User: My target is the large ribosomal subunit protein uL10 from a Bdellovibrionales bacterium. Where does my 65-residue minibinder sit on it?

Target sequence: MDFGQKEHIVAAVSKALENSQAAFVVHYQGCTCADLTDMRGKLRENGADFQVVKNTLLKRAVEGTDAAGLSALFEGPTAVIWAKDGVVDPAKIITDFAKDKETFAVRGGVVDGEVVDENGVEALAKLPSKAELQAKLLALFNAPAVQLLRMLNAPASSLVRLLAAWRDELEKREGN

Starting binder: SIRMRIRLNQILEETERRLEEAERRARRASSRRERRRYQIEIIINQIIMKILLIMLLILEEEANQ

Modelled complex:
Amino acid sequence: MDFGQKEHIVAAVSKALENSQAAFVVHYQGCTCADLTDMRGKLRENGADFQVVKNTLLKRAVEGTDAAGLSALFEGPTAVIWAKDGVVDPAKIITDFAKDKETFAVRGGVVDGEVVDENGVEALAKLPSKAELQAKLLALFNAPAVQLLRMLNAPASSLVRLLAAWRDELEKREGN
Amino acid sequence: SIRMRIRLNQILEETERRLEEAERRARRASSRRERRRYQIEIIINQIIMKILLIMLLILEEEANQ
């Protein structure tokens, strides 16, 4: 690969990084072609692309950007997932793939200009979808405060004060 | 922001665990007073989960703009 080809690749990676909401860094050695093809199909359906690029070119492309913290991760058999149209589903796909394939590892990434480690990518992958949030909300729909009022046989103003106090205690425990 | 969504989801998961524990304790309660206490806890956690789910839906909508 000559100098002009390397410079073109670095420019293309820099543009992909700029155009993507997130980029995830993975180690993919030891994965079968069939498994990678399946994962690539799922990623493409979710607005993401899997790309193998030489580590020296990746290091040059992230230099001087918000993603510079990724440079340490560009060692060994690395690949990048460019997430253009949402970050949660691509994160779920690669995290699930890593659970099934010991040789595939998620090393970290950058999301909205913030560098995250493997744990950050896993936490991102755990975010529920809009449909899952709606389903959970609907499942709670038939447990209204009316049942609480009947059980307590109390005026509504007293119930509101009780609920607010319990909410505030829970927020303190959760590190509000 | 994505950090806020992650934090709210962590709180939601903890609230789900507390709800499940309260439901188990309500089923095993030996007295009506003990059962009533856990049923109140169930309702409080359900209300908190509704609030968290609504907040997460709002943040999801903002992220898609």
């Amino acid at each position: 690969m000559d100098f002009g080809q390397k410079e073109h690749i670095v420019a293309a990676v820099s543009k992909a990084l700029e155009n993507s909401q997130a980029a995830f860094v993975v180690h993919y050695q030891g994965c079968t072609c069939a498994d990678l093809t399946d994962m690539r199909g799922k990623l493409r359906e979710n607005g993401a692309d899997f790309q193998v690029v030489k580590n020296t070119l990746l290091k040059r492309a992230v230099e001087g950007t918000d993603a510079a913290g990724l440079s340490a991760l560009f060692e060994g058999p690395t690949a990048v997932i460019w997430a253009k149209d949402g970050v949660v589903d691509p994160a779920k796909i690669i995290t699930d793939f890593a659970k099934d394939k010991e040789t595939f590892a998620v090393r970290g990434g950058v999301v909205d200009g913030e560098v995250v480690d493997e744990n950050g990518v896993e936490a991102l992958a755990k975010l529920p979808s809009k449909a899952e949030l709606q389903a959970k909300l609907l499942a709670l729909f038939n447990a209204p405060a009316v049942q609480l009022l009947r059980m307590l046989n109390a005026p509504a103003s007293s119930l509101v004060r009780l609920l607010a106090a319990w909410r505030d205690e829970l927020e303190k425990r959760e590190g509000n | 922001s994505i950090r806020m969504r992650i934090r709210l989801n962590q709180i939601l998961e903890e609230t789900e665990r507390r709800l499940e524990e309260a439901e188990r304790r309500a089923r095993r309660a030996s007295s009506r007073r003990e059962r009533r206490r856990y049923q109140i806890e169930i309702i409080i956690n359900q209300i908190i989960m509704k609030i968290l789910l609504i907040m997460l839906l709002i943040l999801e909508e903002e992220a898609n703009q």

Expert: Its two helices lie against a mostly helical site, rich in leucines and flanked by charged residues. Every gain, loss or lack of change described here is a computational estimate rather than a measurement, as are the structures. Each design makes a substitution in the parent sequence, the best binder so far.

User: Predict the outcome of Ile11Met on complex formation.

Expert: Ile11, in the binder's first helix, has no stable contact with the target. Complex formation is predicted to be about the same. The binder shifts, but methionine finds no steady partner either, so the parent sequence stays.

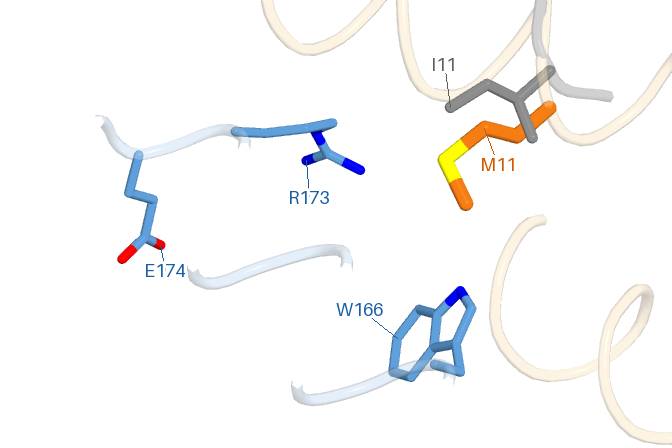
Ile11Met is shown near target Trp166, Arg173 and Glu174, with the old side chain gray, the new one orange and target residues blue. Each close-up shows one of several predicted models, with close polar atoms joined by dashes; the discussion ignores those that don't recur across predictions.

User: Suppose someone swaps in Gln46Thr. Is that an upgrade?

Expert: Gln46, in the binder's second helix, only grazes target Leu140. The prediction is more of a wash, so glutamine stays. Threonine grazes the same residue. The repositioned binder gains contacts with target Leu162 and Trp166 but loses Leu163, changes that may offset each other.

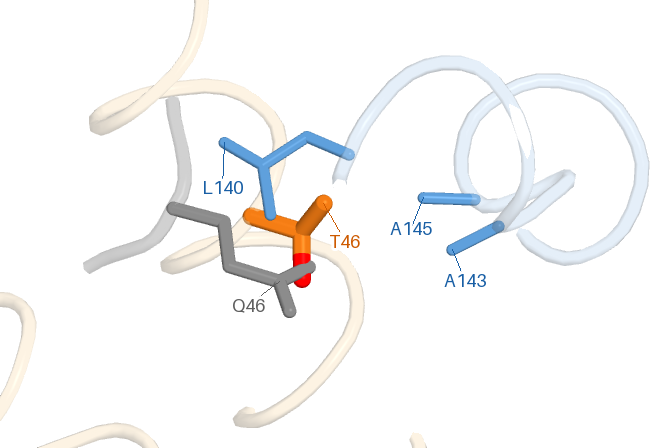
Gln46Thr is shown with target Leu140, Ala143 and Ala145.

User: How does Ile43Val fare against the parent sequence?

Expert: Ile43, in the second helix, rests on target Leu148. The design is predicted to fare about equally and is not kept. The binder shifts and the smaller valine meets target Met151, apparently trading one hydrophobic partner for another.

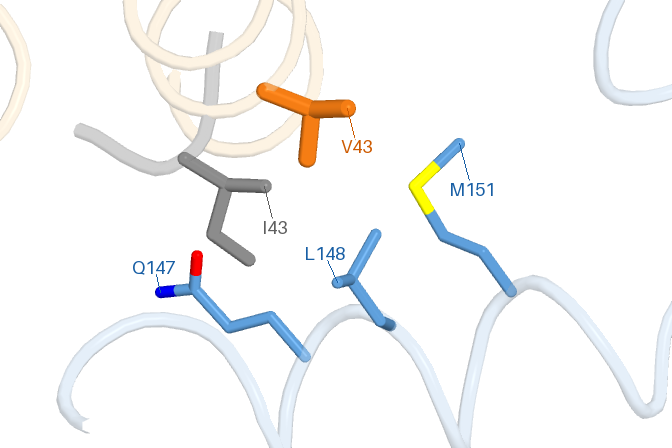
Ile43Val appears beside target Gln147, Leu148 and Met151.

User: Does Leu53Phe show enhanced affinity?

Expert: Leu53, in the second helix, nestles among target Leu133, Lys136 and Leu137. Predicted affinity is greatly diminished, so leucine stays. This design cannot be placed reliably on the target, leaving its contacts unknown. The rigid ring may be too bulky for that space.

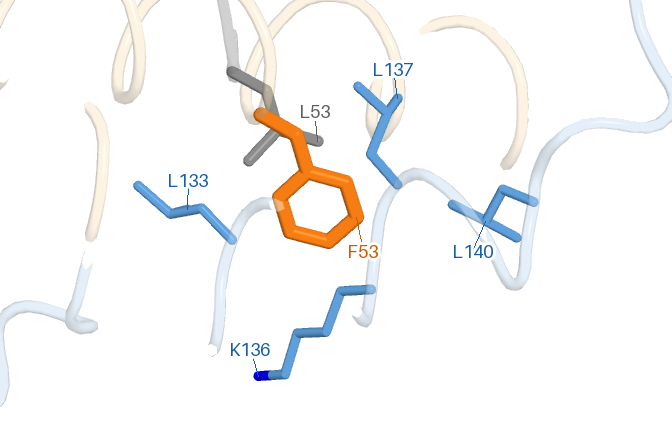
Leu53Phe is drawn with target Leu133, Lys136, Leu137 and Leu140.

User: Does Arg3Phe compromise recognition of the target?

Expert: Arg3, in the first helix, forms a salt bridge with target Glu114. Recognition is predicted to improve, and this becomes the parent sequence. The binder shifts, and phenylalanine lies against target strand residues Val111, Glu114 and Val116. Covering the nonpolar valines probably repays the loss of the charge pair.

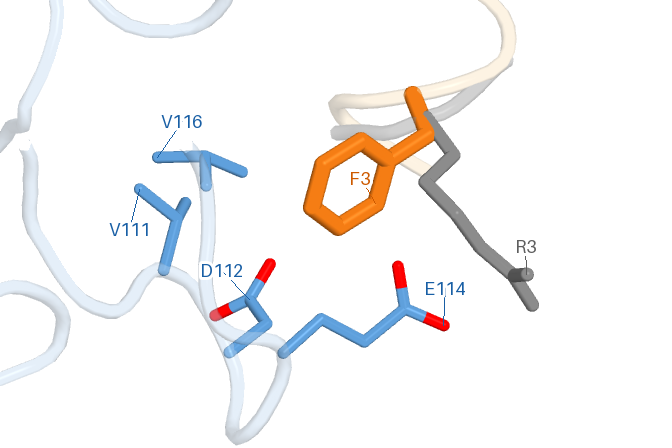
Arg3Phe is shown with target Val111, Asp112, Glu114 and Val116.

User: Does Glu61Asp weaken or strengthen the binder's grip?

Expert: Glu61, late in the second helix, pairs with target Lys130. The predicted grip is essentially unchanged, so glutamate stays. The shorter aspartate keeps the salt bridge, suggesting that either acid serves, although binder Ile2 loses contact with target Val87.

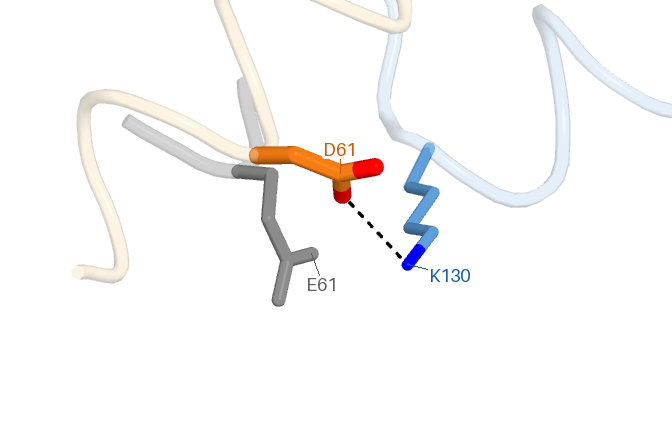
Glu61Asp appears beside target Lys130.

User: Predict what Arg5His does to complex formation.

Expert: Arg5, in the first helix, leans on target Leu127. Complex formation is predicted to be disfavoured, so arginine stays. Histidine still touches that leucine, but the binder moves and its Asn9 loses a hydrogen bond to the backbone of target Lys126. That loss may outweigh a new contact between binder Ile2 and target Val111.

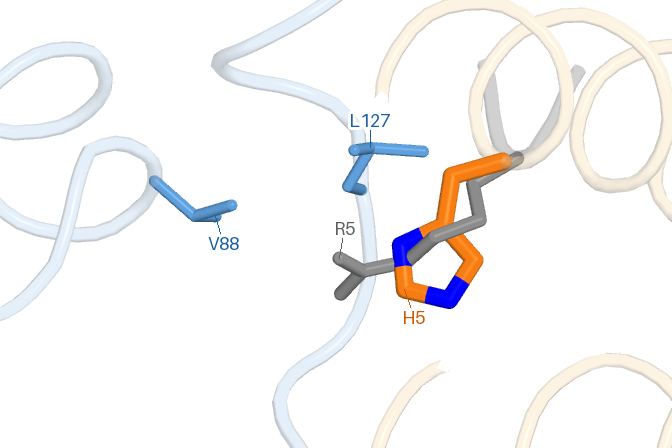
Arg5His is drawn with target Val88 and Leu127.

User: Would swapping in Ile47Leu be an upgrade?

Expert: Ile47, in the second helix, touches target Leu163. It is predicted to be a wash and is not carried forward. Leucine has no lasting partner, which suggests that the original contact contributes little.

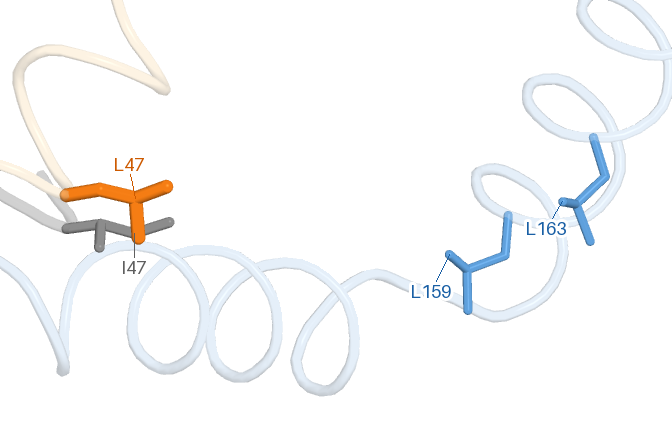
Ile47Leu is shown with target Leu159 and Leu163.

User: How does Ile48Tyr fare?

Expert: Ile48, also in the second helix, makes no consistent target contact. The design fares about equally in the predictions, so isoleucine stays. Tyrosine makes none either, so its ring seems to add nothing to the interface.

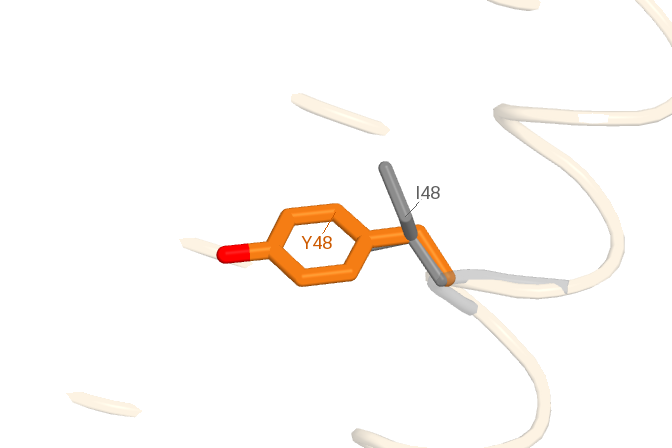
Ile48Tyr is shown with the old binder laid onto the new pose and no target residue close enough to draw.

User: Does Asn9Ile enhance affinity over the parent sequence?

Expert: Asn9, in the first helix, hydrogen-bonds to the backbone of target Lys126 and touches Leu127 and Pro128 beside it. Computed affinity is diminished, so asparagine stays. Isoleucine preserves the packing as the binder shifts, but its side chain cannot form a hydrogen bond, which is the likely cost.

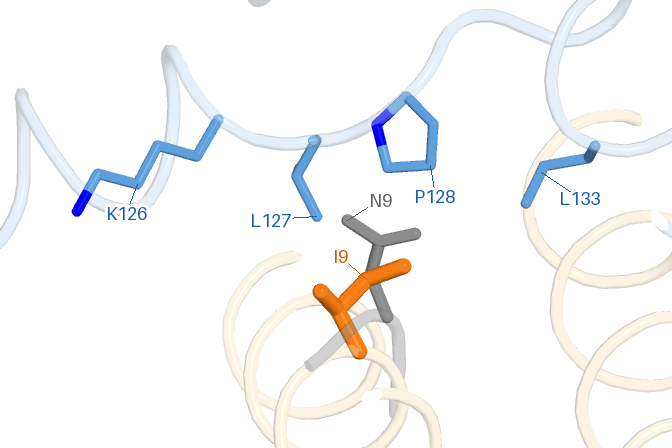
Asn9Ile appears with target Lys126, Leu127, Pro128 and Leu133.

User: Does Glu16Pro compromise recognition?

Expert: Glu16, within the first helix, makes a salt bridge to target Lys136. Recognition is predicted to be severely compromised, so glutamate stays. Proline holds no steady contact, and the binder moves. Proline lacks both the charge and the backbone hydrogen that a helix needs, and either loss could contribute.

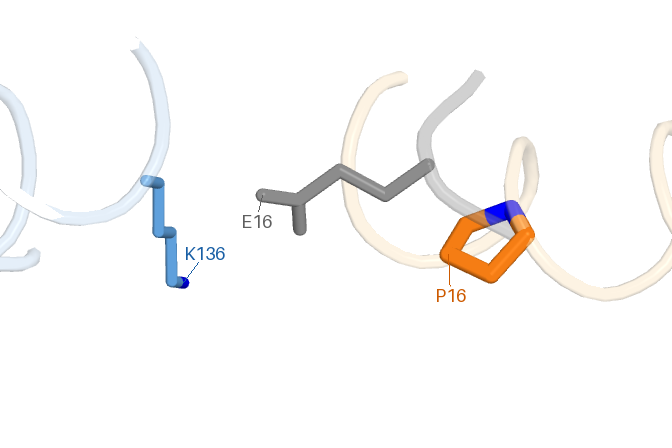
Glu16Pro is drawn beside target Lys136.

User: Does Leu53Val tighten or loosen the grip?

Expert: Binder Leu53 sits against target Leu133, Lys136 and Leu137. The modelled grip hardly changes, and the parent sequence stands. Valine keeps those partners, while binder Leu12 gains target Lys136 and binder Leu57 loses target Gln134. This spot seems to tolerate a smaller aliphatic side chain far better than phenylalanine.

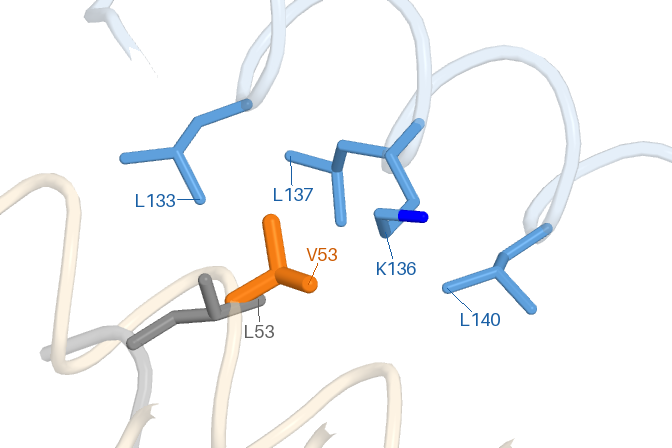
Leu53Val is shown with target Leu133, Lys136, Leu137 and Leu140.

User: What is the expected effect of Ile6Val on complex formation?

Expert: Ile6, in the first helix, contacts target Ala123, Leu124 and Leu127. Complex formation is predicted to be essentially unaffected, so isoleucine stays. Valine reaches the same residues, so the extra carbon appears dispensable.

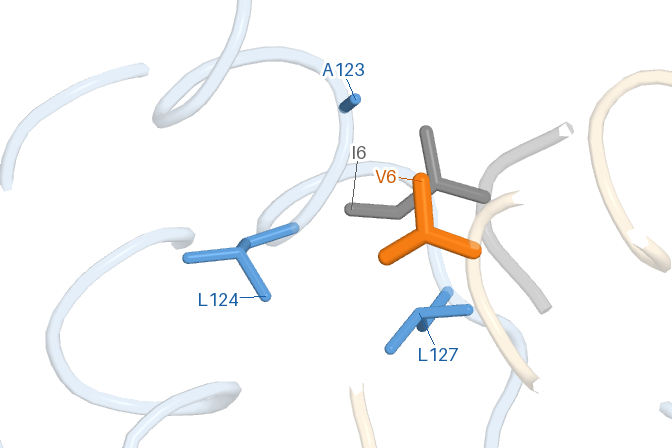
Ile6Val appears with target Ala123, Leu124 and Leu127.

User: Suppose Lys50Ile goes in. Is that an upgrade for binding?

Expert: Lys50, in the second helix, lies against target Leu137, Leu140 and Phe141. Yes, it is a predicted upgrade, and it joins Arg3Phe in the parent sequence. Isoleucine keeps both leucines and exchanges Phe141 for target Pro144. This greasy patch probably prefers an uncharged side chain. The binder also resettles, which may help: its Arg32 hydrogen-bonds to target Ser158, and its Arg36 and Gln39 meet target Met151.

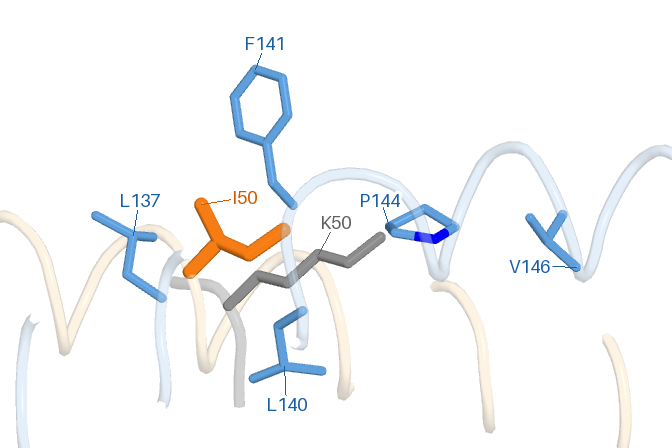
Lys50Ile is drawn with target Leu137, Leu140, Phe141 and Pro144.

User: How does Phe3Asn fare compared with that parent sequence?

Expert: Binder Phe3 covers target Val111, Glu114 and Val116. The design is predicted to fare far worse, so phenylalanine stays. Asparagine hydrogen-bonds to target Glu114 but leaves the valines, probably giving up valuable hydrophobic packing. Binder Arg32 also loses its bond to target Ser158.

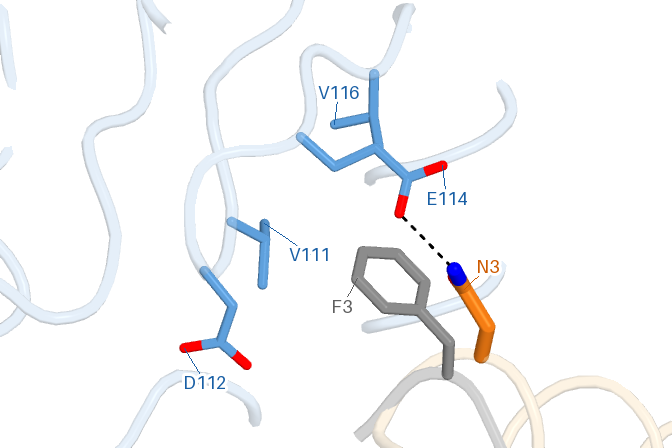
Phe3Asn is shown with target Val111, Asp112, Glu114 and Val116.

User: Is affinity enhanced by Arg32Ile?

Expert: Arg32, in the second helix, touches target Pro155 and hydrogen-bonds to the target's Ser158 and Ala154 backbone. No, predicted affinity is comparable, and arginine stays. Isoleucine merely brushes Ser158, so those bonds seem to matter little.

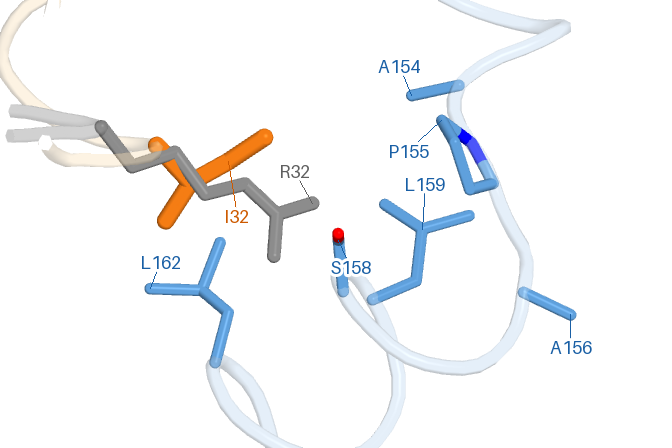
Arg32Ile appears with target Ala154, Pro155 and Ser158.

User: Is recognition compromised by Phe3Tyr?

Expert: Binder Phe3 again starts against target Val111, Glu114 and Val116. Yes, predicted recognition suffers greatly, and the substitution is dropped. Tyrosine makes no stable contact. Binder Ile2 picks up target Val111, and binder Arg32 loses its bond to target Ser158. The added hydroxyl may crowd the patch or be costly to bury.

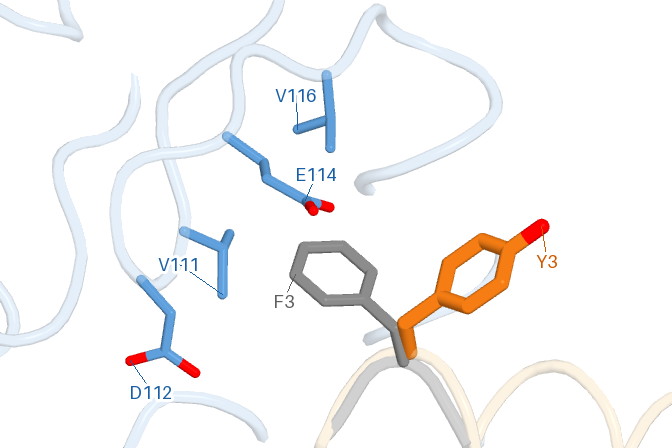
Phe3Tyr is drawn with target Val111, Asp112, Glu114 and Val116.

User: Which design is best overall, and what does this target want from a binder?

Expert: The best is Arg3Phe/Lys50Ile, predicted to be far better than the start, with a confidently modelled interface.

Final binder: SIFMRIRLNQILEETERRLEEAERRARRASSRRERRRYQIEIIINQIIMIILLIMLLILEEEANQ

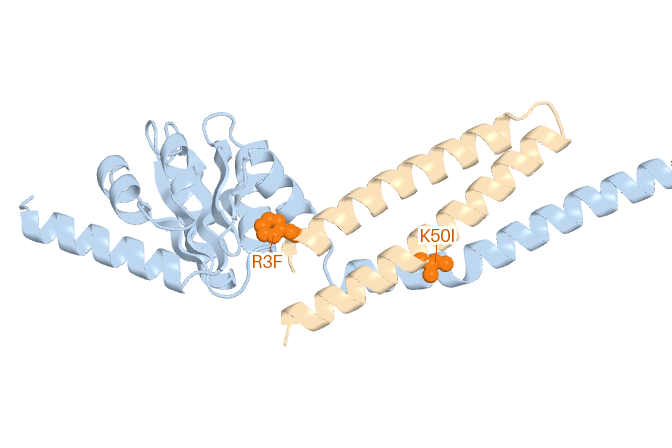
The whole complex shows the target in pale blue and the binder in pale orange, with the Arg3Phe/Lys50Ile side chains as orange spheres.

The predictions favour well-fitted nonpolar side chains on the binder: phenylalanine at position 3 over the target's strand valines, and isoleucine at 50 against target Leu137, Leu140 and Pro144. Aliphatic residues at binder positions 6 and 53 also meet target leucines, and valine is tolerated at either.

Around this core, they favour keeping binder Arg5, Asn9 and Glu16, although the hydrogen bond from Asn9 is not evident in the final model. Either acid at binder position 61 pairs with target Lys130. The substitutions tried at 11, 32, 43, 46, 47 and 48 make little difference.

The largest predicted penalties, and so the things to avoid, are asparagine or tyrosine at position 3, phenylalanine at 53 and proline within the helix at 16.